# Editing a minibinder against a Uma2 family endonuclease

The target was a Uma2 family endonuclease from Cytophagales, possibly just one domain of the full protein. Its binding site combined an exposed strand edge with a neighbouring patch of mostly hydrophobic side chains.

Target sequence: METLVTSLSDYELERGKPMPSTVHAFIQGNLVYELKDRYRKEFTILPEINLNLPGGRPTVPDLAVYSRFEVDVRHDIIYRTDAPLITIEILSPRQNLQDLIEKTDQYFAAGVQSCWIVIPGLKAIAVYHQPGTYDFFTEASALKDRNLPIELPVSTVFG

Starting sequence of the 65-residue minibinder: NALVISEGGFSLSPDANDEELDLAVDQLVSYIQREDGETEEEAKKRVRKILKIFLDAARAAQAKQ

Structure prediction before any mutation:
Amino acid sequence: METLVTSLSDYELERGKPMPSTVHAFIQGNLVYELKDRYRKEFTILPEINLNLPGGRPTVPDLAVYSRFEVDVRHDIIYRTDAPLITIEILSPRQNLQDLIEKTDQYFAAGVQSCWIVIPGLKAIAVYHQPGTYDFFTEASALKDRNLPIELPVSTVFG
Amino acid sequence: NALVISEGGFSLSPDANDEELDLAVDQLVSYIQREDGETEEEAKKRVRKILKIFLDAARAAQAKQ
């Protein structure tokens, strides 16, 4: 059978994040769909994009939201150095929540406008609109980003 | 204000004190689904641990400014 355990560990070490779980993948798929369905004319939604932002360590957020641009398949970009408008991180079972929260400071310092942290165990989303200050949304509410014209029923993220 | 309660959520800033944190905990517990066999007190403890992590991280970032 397969002897690729080392390569899976190498994957986690290289990206600085654990392998995704079924719950993480499910939520990520929902977010990509719901954001694109509502906002593809205004925004470009990039899952798992490599960010090499000034002043910080390289990161791979679960999703990045940019102002709309046309993707050029003939001139591909592997590492983006321009800050997205929004970073979205989905807490996985093996991740440390404090590490994700600390990443928001790095993102804001690099010019990101909002940082979302999705907490599957609470079916809730924290939306940081500035360092250290956030709005907390549950399935009973619609997420409303203070800095960008994005609204989303929280239930669609988890359903 | 450091805490603002809303329908189905809240906003919290790093200036929140323990009393405001506990009010945010109460708000969140009223809207989330409990885990199997979890009492309300157990849910409050679980939620408080999570929200305390957010608050402590915000305070640490603020102290670096």

The structures and binding effects described here, however plausible, were all predicted rather than measured.

Below, residues numbered up to 65 belong to the binder, and all higher numbers to the target. In the starting design, the binder's second strand paired with the target through backbone hydrogen bonds from Phe10 to Phe136 and from Leu12 to Tyr134, and Gly8 extended the pairing to Thr138. The first helix lay against Phe136, Thr138 and Ala140, while the second set Phe54 among Leu97, Ile101, Tyr128 and their neighbours. Each mutant was made from, and compared with, the best design so far, called the parent.

1. Changing alanine 57 to glycine and alanine 61 to asparagine gave a mutant that scored level with the parent. In the second helix, Gly57 lacked the methyl group that had rested on Ile101, while Asn61 reached far enough to hydrogen-bond with Asp105. The loss and gain may have cancelled, or neither mattered much. The starting design remained the parent.

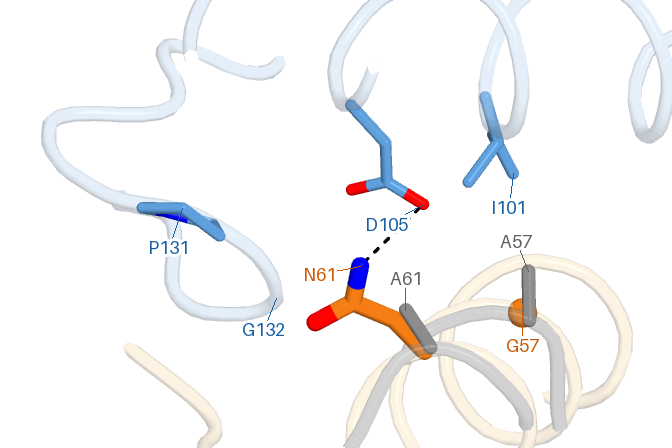
Alanine 57 to glycine and alanine 61 to asparagine near Ile101 and Asp105, with old side chains in gray, new ones in orange and target residues in blue. The close-ups each come from a single predicted structure, whose polar contacts are dashed; the discussion ignores those that don't recur across predictions.

2. With glutamine 33 to proline and alanine 58 to serine, the mutant scored above the parent. Gln33, in the loop between the helices, had only grazed Lys123, whereas the proline ring lay against both Leu122 and Lys123. Ser58 stayed on Gly132 and added a hydrogen bond to its backbone. Either a stiffer, better-packed loop or the new hydroxyl could have helped, and both edits were kept.

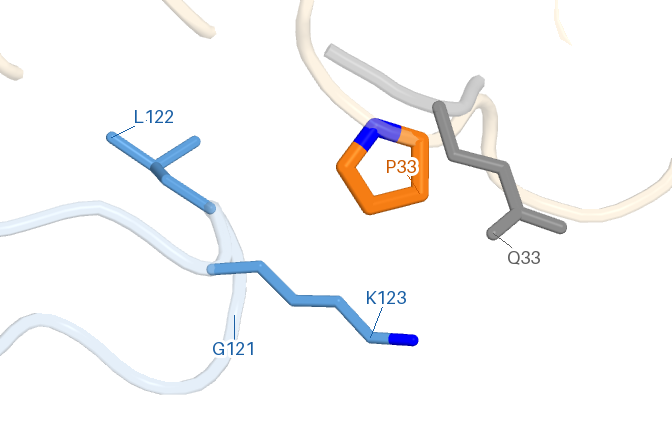
Glutamine 33 to proline, beside target Gly121, Leu122 and Lys123.

3. Phenylalanine 10 to lysine, paired with leucine 28 to methionine, scored below the parent and was dropped. Lys10 preserved the backbone bond to Phe136 but lost the ring's packing against Tyr134 and Phe136, and Gly8 lost its bonds to Thr138 and Ser141. Met28 still met Phe136, so the likelier cause was placing a flexible, charged side chain on an aromatic surface.

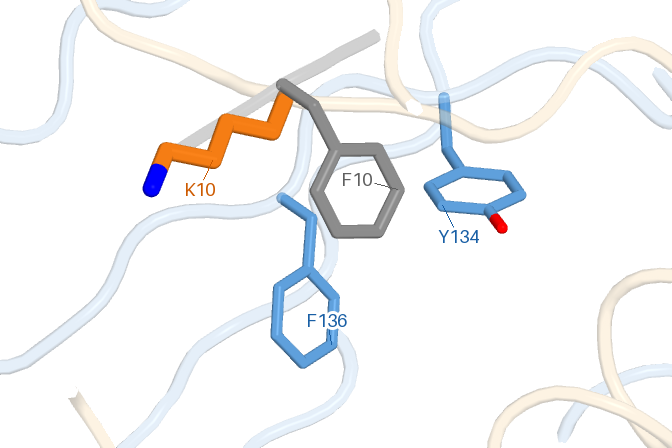
Phenylalanine 10 to lysine, with target Tyr134 and Phe136.

4. The mutant carrying isoleucine 32 to tryptophan and isoleucine 50 to phenylalanine scored far below the parent. Both isoleucines had rested on Leu122. Trp32 instead bonded to that residue's backbone and leaned on Phe136 and Thr138, while Phe50 covered Gly121 and Leu122. The binder shifted and Gly8 lost its bonds to Thr138, suggesting that the added bulk did not fit the original arrangement. Neither edit was kept.

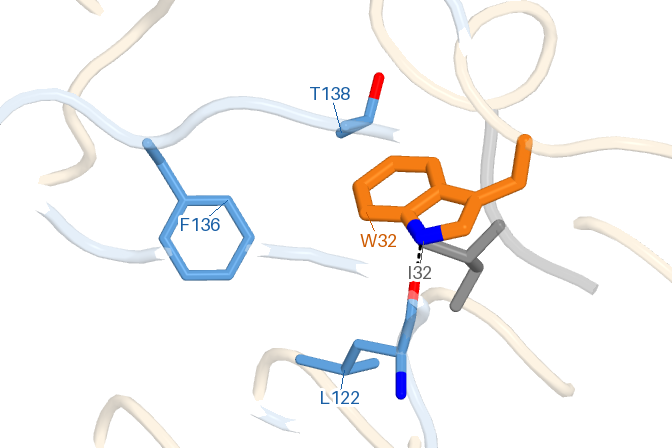
Isoleucine 32 to tryptophan, among target Leu122, Phe136 and Thr138.

5. Glutamine 27 to histidine and alanine 61 to valine together scored above the parent. Position 27, in the first helix, made no lasting contact with the target in either form. Ala61 had only brushed Asp105, but the larger valine settled against Pro131 and Gly132. That nonpolar contact was the more visible explanation, although the edits were not tested apart. Both were carried forward.

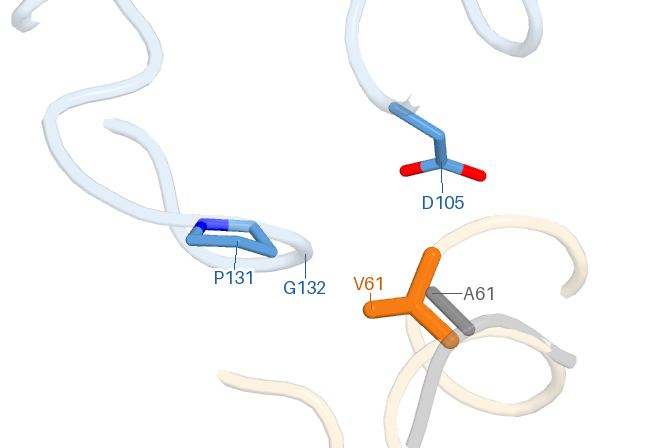
Alanine 61 to valine, near target Asp105, Pro131 and Gly132.

6. After leucine 12 to glutamine and isoleucine 53 to valine, the design scored about the same as the parent, which stayed in place. Gln12 held the strand pairing and packing at Tyr134 and added a hydrogen bond there, while the shorter Val53 still reached Leu97 and Gln98. Ser11 also formed bonds to Asp135 and Arg146, but the extra polar contacts brought no net gain.

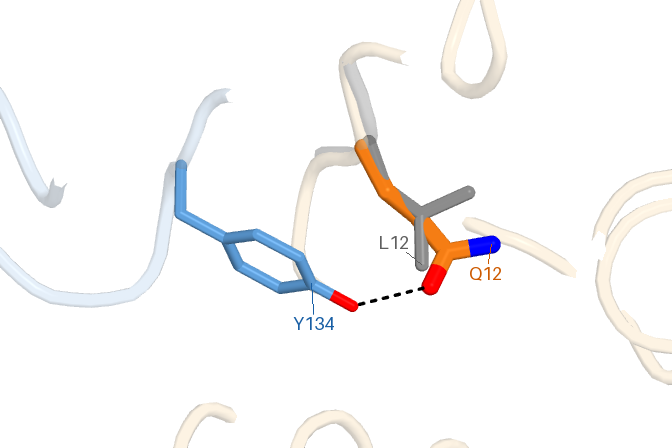
Leucine 12 to glutamine, against target Tyr134.

7. Isoleucine 50 to alanine with leucine 51 to isoleucine scored far below the parent and was discarded. Ala50 could hardly reach Leu122, whereas Ile51 still met Phe136. On the strand, Phe10 and Leu12 both lost their packing against Tyr134. A gap at position 50, or branching close to the helix backbone at 51, may have disturbed how helix and strand sat together.

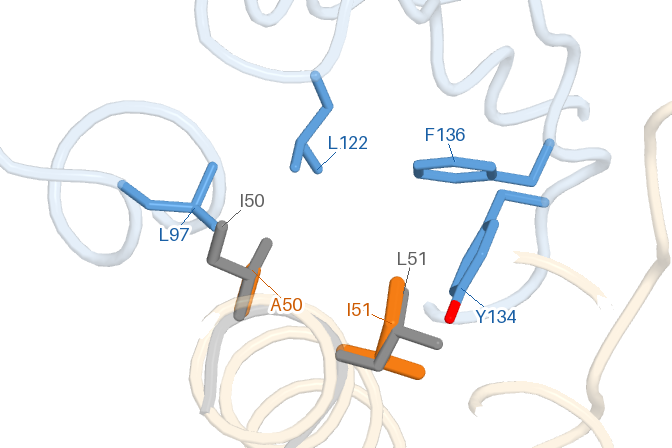
Isoleucine 50 to alanine and leucine 51 to isoleucine, with target Leu97, Leu122, Tyr134 and Phe136.

8. Changing valine 47 to phenylalanine and leucine 51 to proline produced a mutant that scored far below the parent. Phe47 gained contacts with Leu122 and Phe136, but Pro51 gave up leucine's hold on Phe136, and Ile32 came away from Leu122. Proline cannot donate the backbone hydrogen bond a helix relies on, so it plausibly distorted the second helix, though crowding by Phe47 was also possible. The parent was retained.

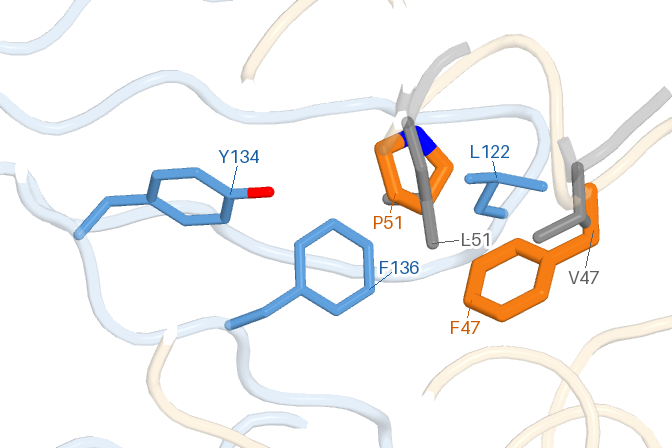
Valine 47 to phenylalanine and leucine 51 to proline, near target Leu122, Tyr134 and Phe136.

9. Glutamate 7 to aspartate plus leucine 12 to lysine scored below the parent, and neither was adopted. Position 7 remained at the fringe of Ser141. Lys12 kept both the backbone bond and the packing at Tyr134, but nearby Pro14 lost contact with Gly132, while Ser11 and Arg46 gained hydrogen bonds. These mixed changes did not clearly explain the decline.

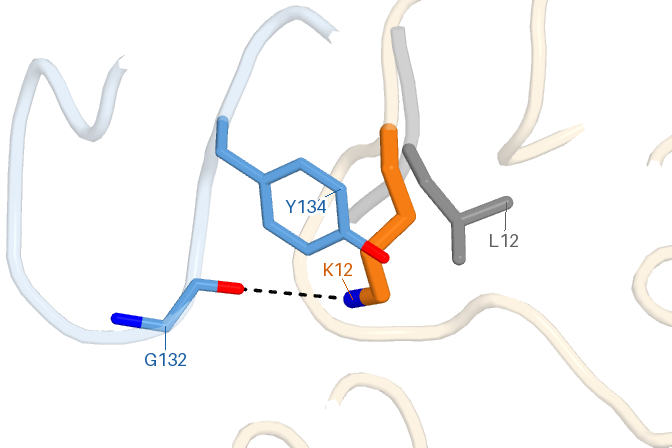
Leucine 12 to lysine, beside target Gly132 and Tyr134.

10. With phenylalanine 10 to isoleucine and isoleucine 32 to glutamate, the design scored far below the parent and was set aside. Ile10 held on to Phe136, but neither it nor Leu12 packed against Tyr134. Glu32 still lay on Leu122, bringing a charge to a hydrophobic side chain, and Pro33 slipped off that residue. Both the missing ring and the new charge may have contributed.

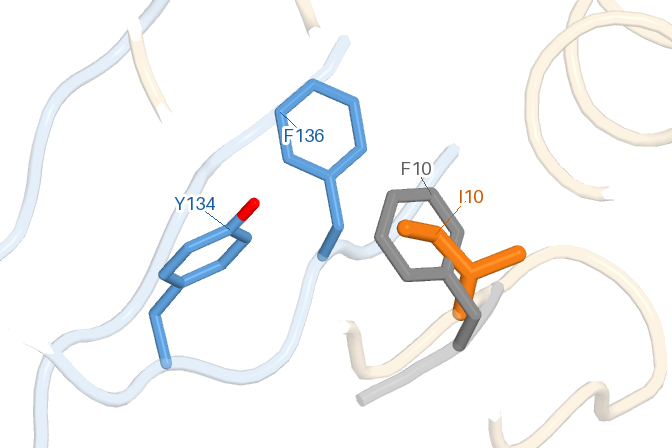
Phenylalanine 10 to isoleucine, with target Tyr134 and Phe136.

11. Leucine 28 to valine, combined with valine 61 to tyrosine, scored above the parent. The smaller Val28 maintained the contact with Phe136. Tyr61 spanned Pro131 and Asp105, where valine had covered Pro131 and Gly132, and a broad ring with a polar tip may have suited this mixed surface. Ser11 bonded to Asp135 and Arg146, and Arg46 to the Gly121 backbone, though those bonds had also appeared in mutant 9. The pair became part of the new parent.

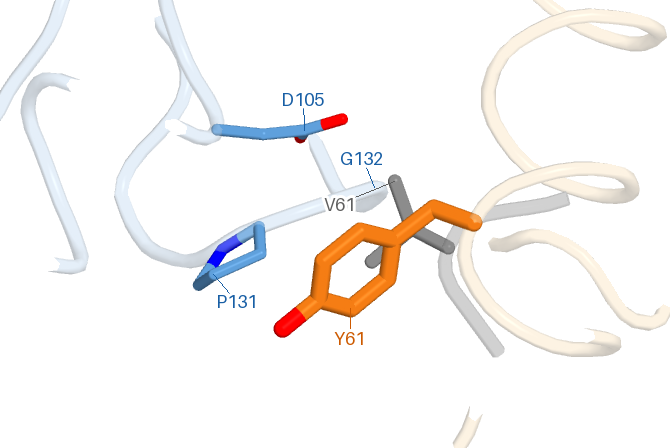
Valine 61 to tyrosine, near target Asp105, Pro131 and Gly132.

12. The mutant with phenylalanine 10 to valine and tyrosine 31 to proline scored below the parent and went no further. Val10 no longer packed against Tyr134 or Phe136, and the backbone bonds from Gly8 to Thr138 and Leu12 to Tyr134 disappeared. Pro31 still met Thr138 and Ala140. The strand may have needed the ring's support, although proline could also have strained the first helix.

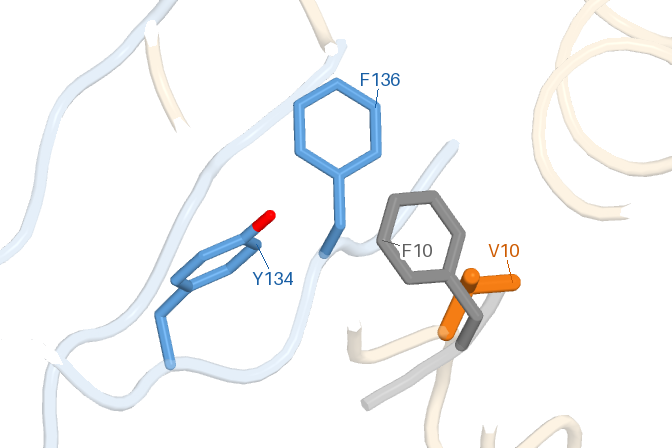
Phenylalanine 10 to valine, with target Tyr134 and Phe136.

13. Glutamate 7 to proline and isoleucine 50 to threonine scored on a par with the parent, leaving it unchanged. Pro7, like glutamate, only skimmed Ser141. Thr50 still rested on Leu122, although Pro33 lost its contact there. Threonine is branched like isoleucine and carries a methyl group, which may have been enough to stand in for it.

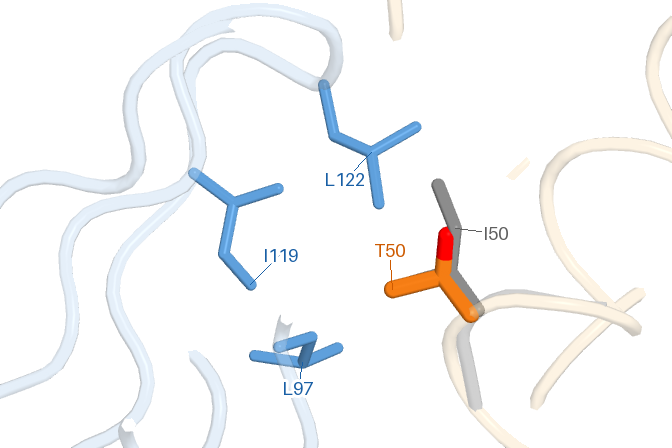
Isoleucine 50 to threonine, facing target Leu97, Ile119 and Leu122.

14. Pairing isoleucine 5 to leucine with isoleucine 50 to threonine also scored level with the parent, and neither edit was taken up. Position 5, in the first strand, had no persistent target contact before or after. Thr50 touched both Ile119 and Leu122, and Pro33 again left Leu122. The repeat suggested that position 50 tolerated some polarity as long as its packing survived.

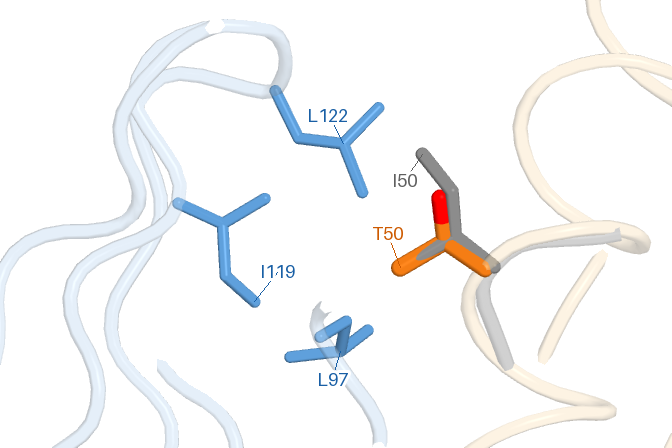
Isoleucine 50 to threonine in this mutant, with target Leu97, Ile119 and Leu122.

15. Serine 13 to arginine with tyrosine 31 to leucine scored much like the parent, which was retained. The long Arg13 lay against Thr133, which serine had scarcely reached. Leu31 kept Thr138 but lost Ala140, and the adjoining Ile32 and Pro33 lost their packing on the target. The gain may have offset the losses, or those contacts may have contributed little.

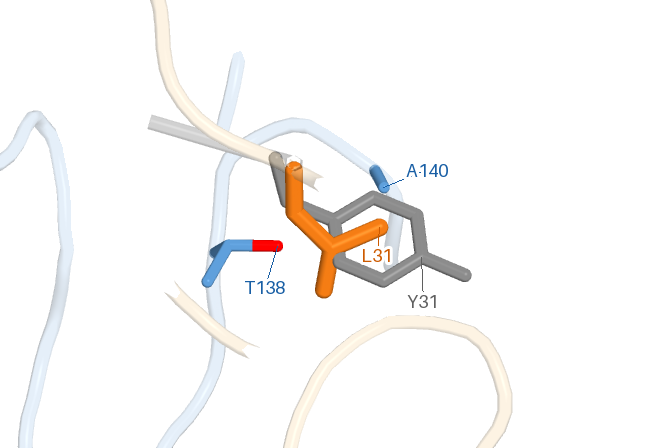
Tyrosine 31 to leucine, beside target Thr138 and Ala140.

16. After valine 47 to serine and phenylalanine 54 to leucine, the mutant scored about even with the parent and did not replace it. Position 47 stayed marginal to Leu122. Leu54 retained Leu97, Ile101 and Tyr134 but lost Ile117, Ile119, Ala126 and Tyr128. Ile50 picked up Ile119, perhaps compensating in part, but the contacts did not fully explain why so much packing could be spared.

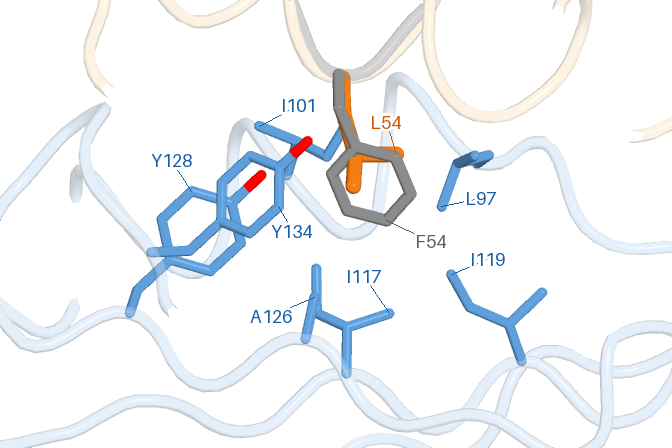
Phenylalanine 54 to leucine, among target Leu97, Ile101, Ile117, Ile119, Ala126, Tyr128 and Tyr134.

17. Serine 13 to valine and serine 58 to arginine together scored below the parent and were dropped. Val13 made only glancing contact with Thr133. Arg58 stayed against Gly132 but lost serine's hydrogen bond to its backbone, and Phe54 drew away from Ile117. A long, charged side chain probably fitted less well where the helix ran close to this target loop.

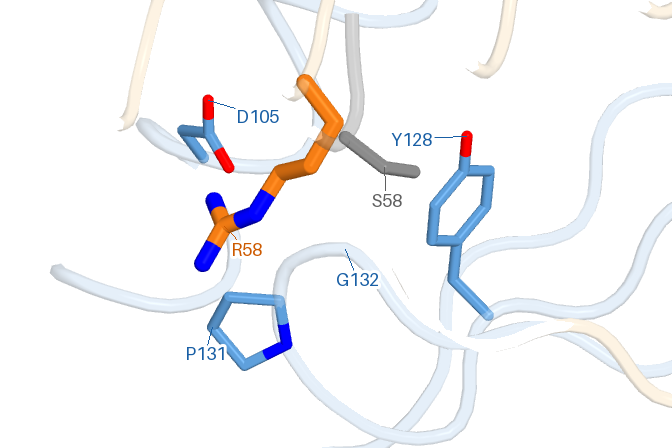
Serine 58 to arginine, near target Asp105, Tyr128, Pro131 and Gly132.

18. Changing glycine 8 to leucine and isoleucine 53 to tyrosine gave a mutant that scored far below the parent. Leu8 touched Lys144 in place of glycine's bonds to Thr138 and Ser141. Along the strand, Phe10 lost Tyr134 and Ser11 lost its hydrogen bonds, while in the helix Tyr53 kept Leu97 but not Gln98. Glycine may have allowed a close approach that leucine blocked, though the bulkier Tyr53 could have shared the blame. Neither edit was kept.

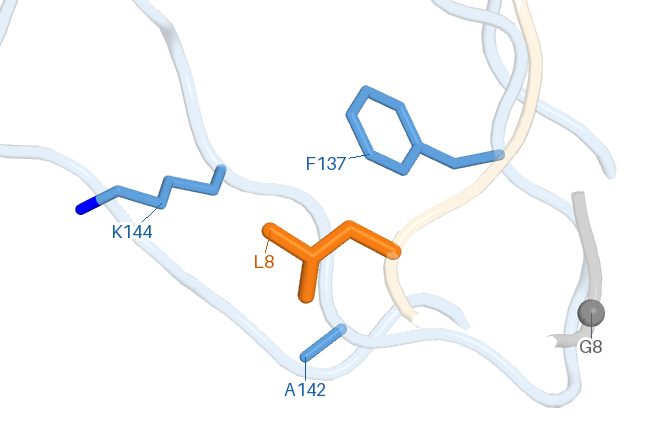
Glycine 8 to leucine, with the old binder laid onto the new pose near target Phe137, Ala142 and Lys144.

The best design overall was mutant 11, which scored far above the start and had a confidently predicted interface. It differed from the start by glutamine 27 to histidine, leucine 28 to valine, glutamine 33 to proline, alanine 58 to serine and alanine 61 to tyrosine.

Final sequence: NALVISEGGFSLSPDANDEELDLAVDHVVSYIPREDGETEEEAKKRVRKILKIFLDASRAYQAKQ

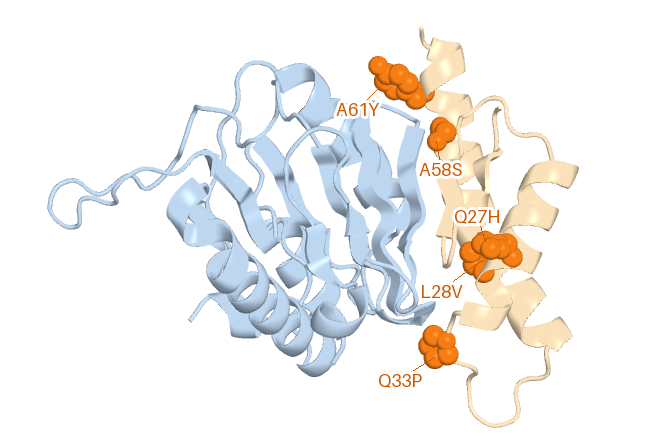
The whole final complex, with the target in pale blue, the binder in pale orange and side chains that differ from the start as orange spheres.

The predictions favored a binder whose strand stayed paired with the target from Tyr134 to Thr138, with glycine at position 8 and phenylalanine at 10. Every mutant that replaced either scored below its parent, though always alongside a second edit. Position 12 accepted uncharged leucine or glutamine. Around Leu122 and Phe136, the preference was for moderately sized nonpolar residues: valine or leucine at 28, isoleucine at 32, proline at 33 and leucine at 51, with isoleucine or the more polar threonine at 50. Hydrophobic side chains at 53 and 54 covered the Leu97 patch and tolerated some trimming. Near Pro131 and Gly132, the favored designs had a small hydrogen-bond donor at 58 and valine or, in the best design, tyrosine at 61.

The predictions argued against charge at 10, 12, 32 or 58, large rings at 32 and 50 together, and paired edits that disturbed Leu51 and its helix neighbours. Extra hydrogen bonds alone did not signal stronger predicted binding. The designs that advanced added contacts at the rim of the site while leaving the strand pairing intact.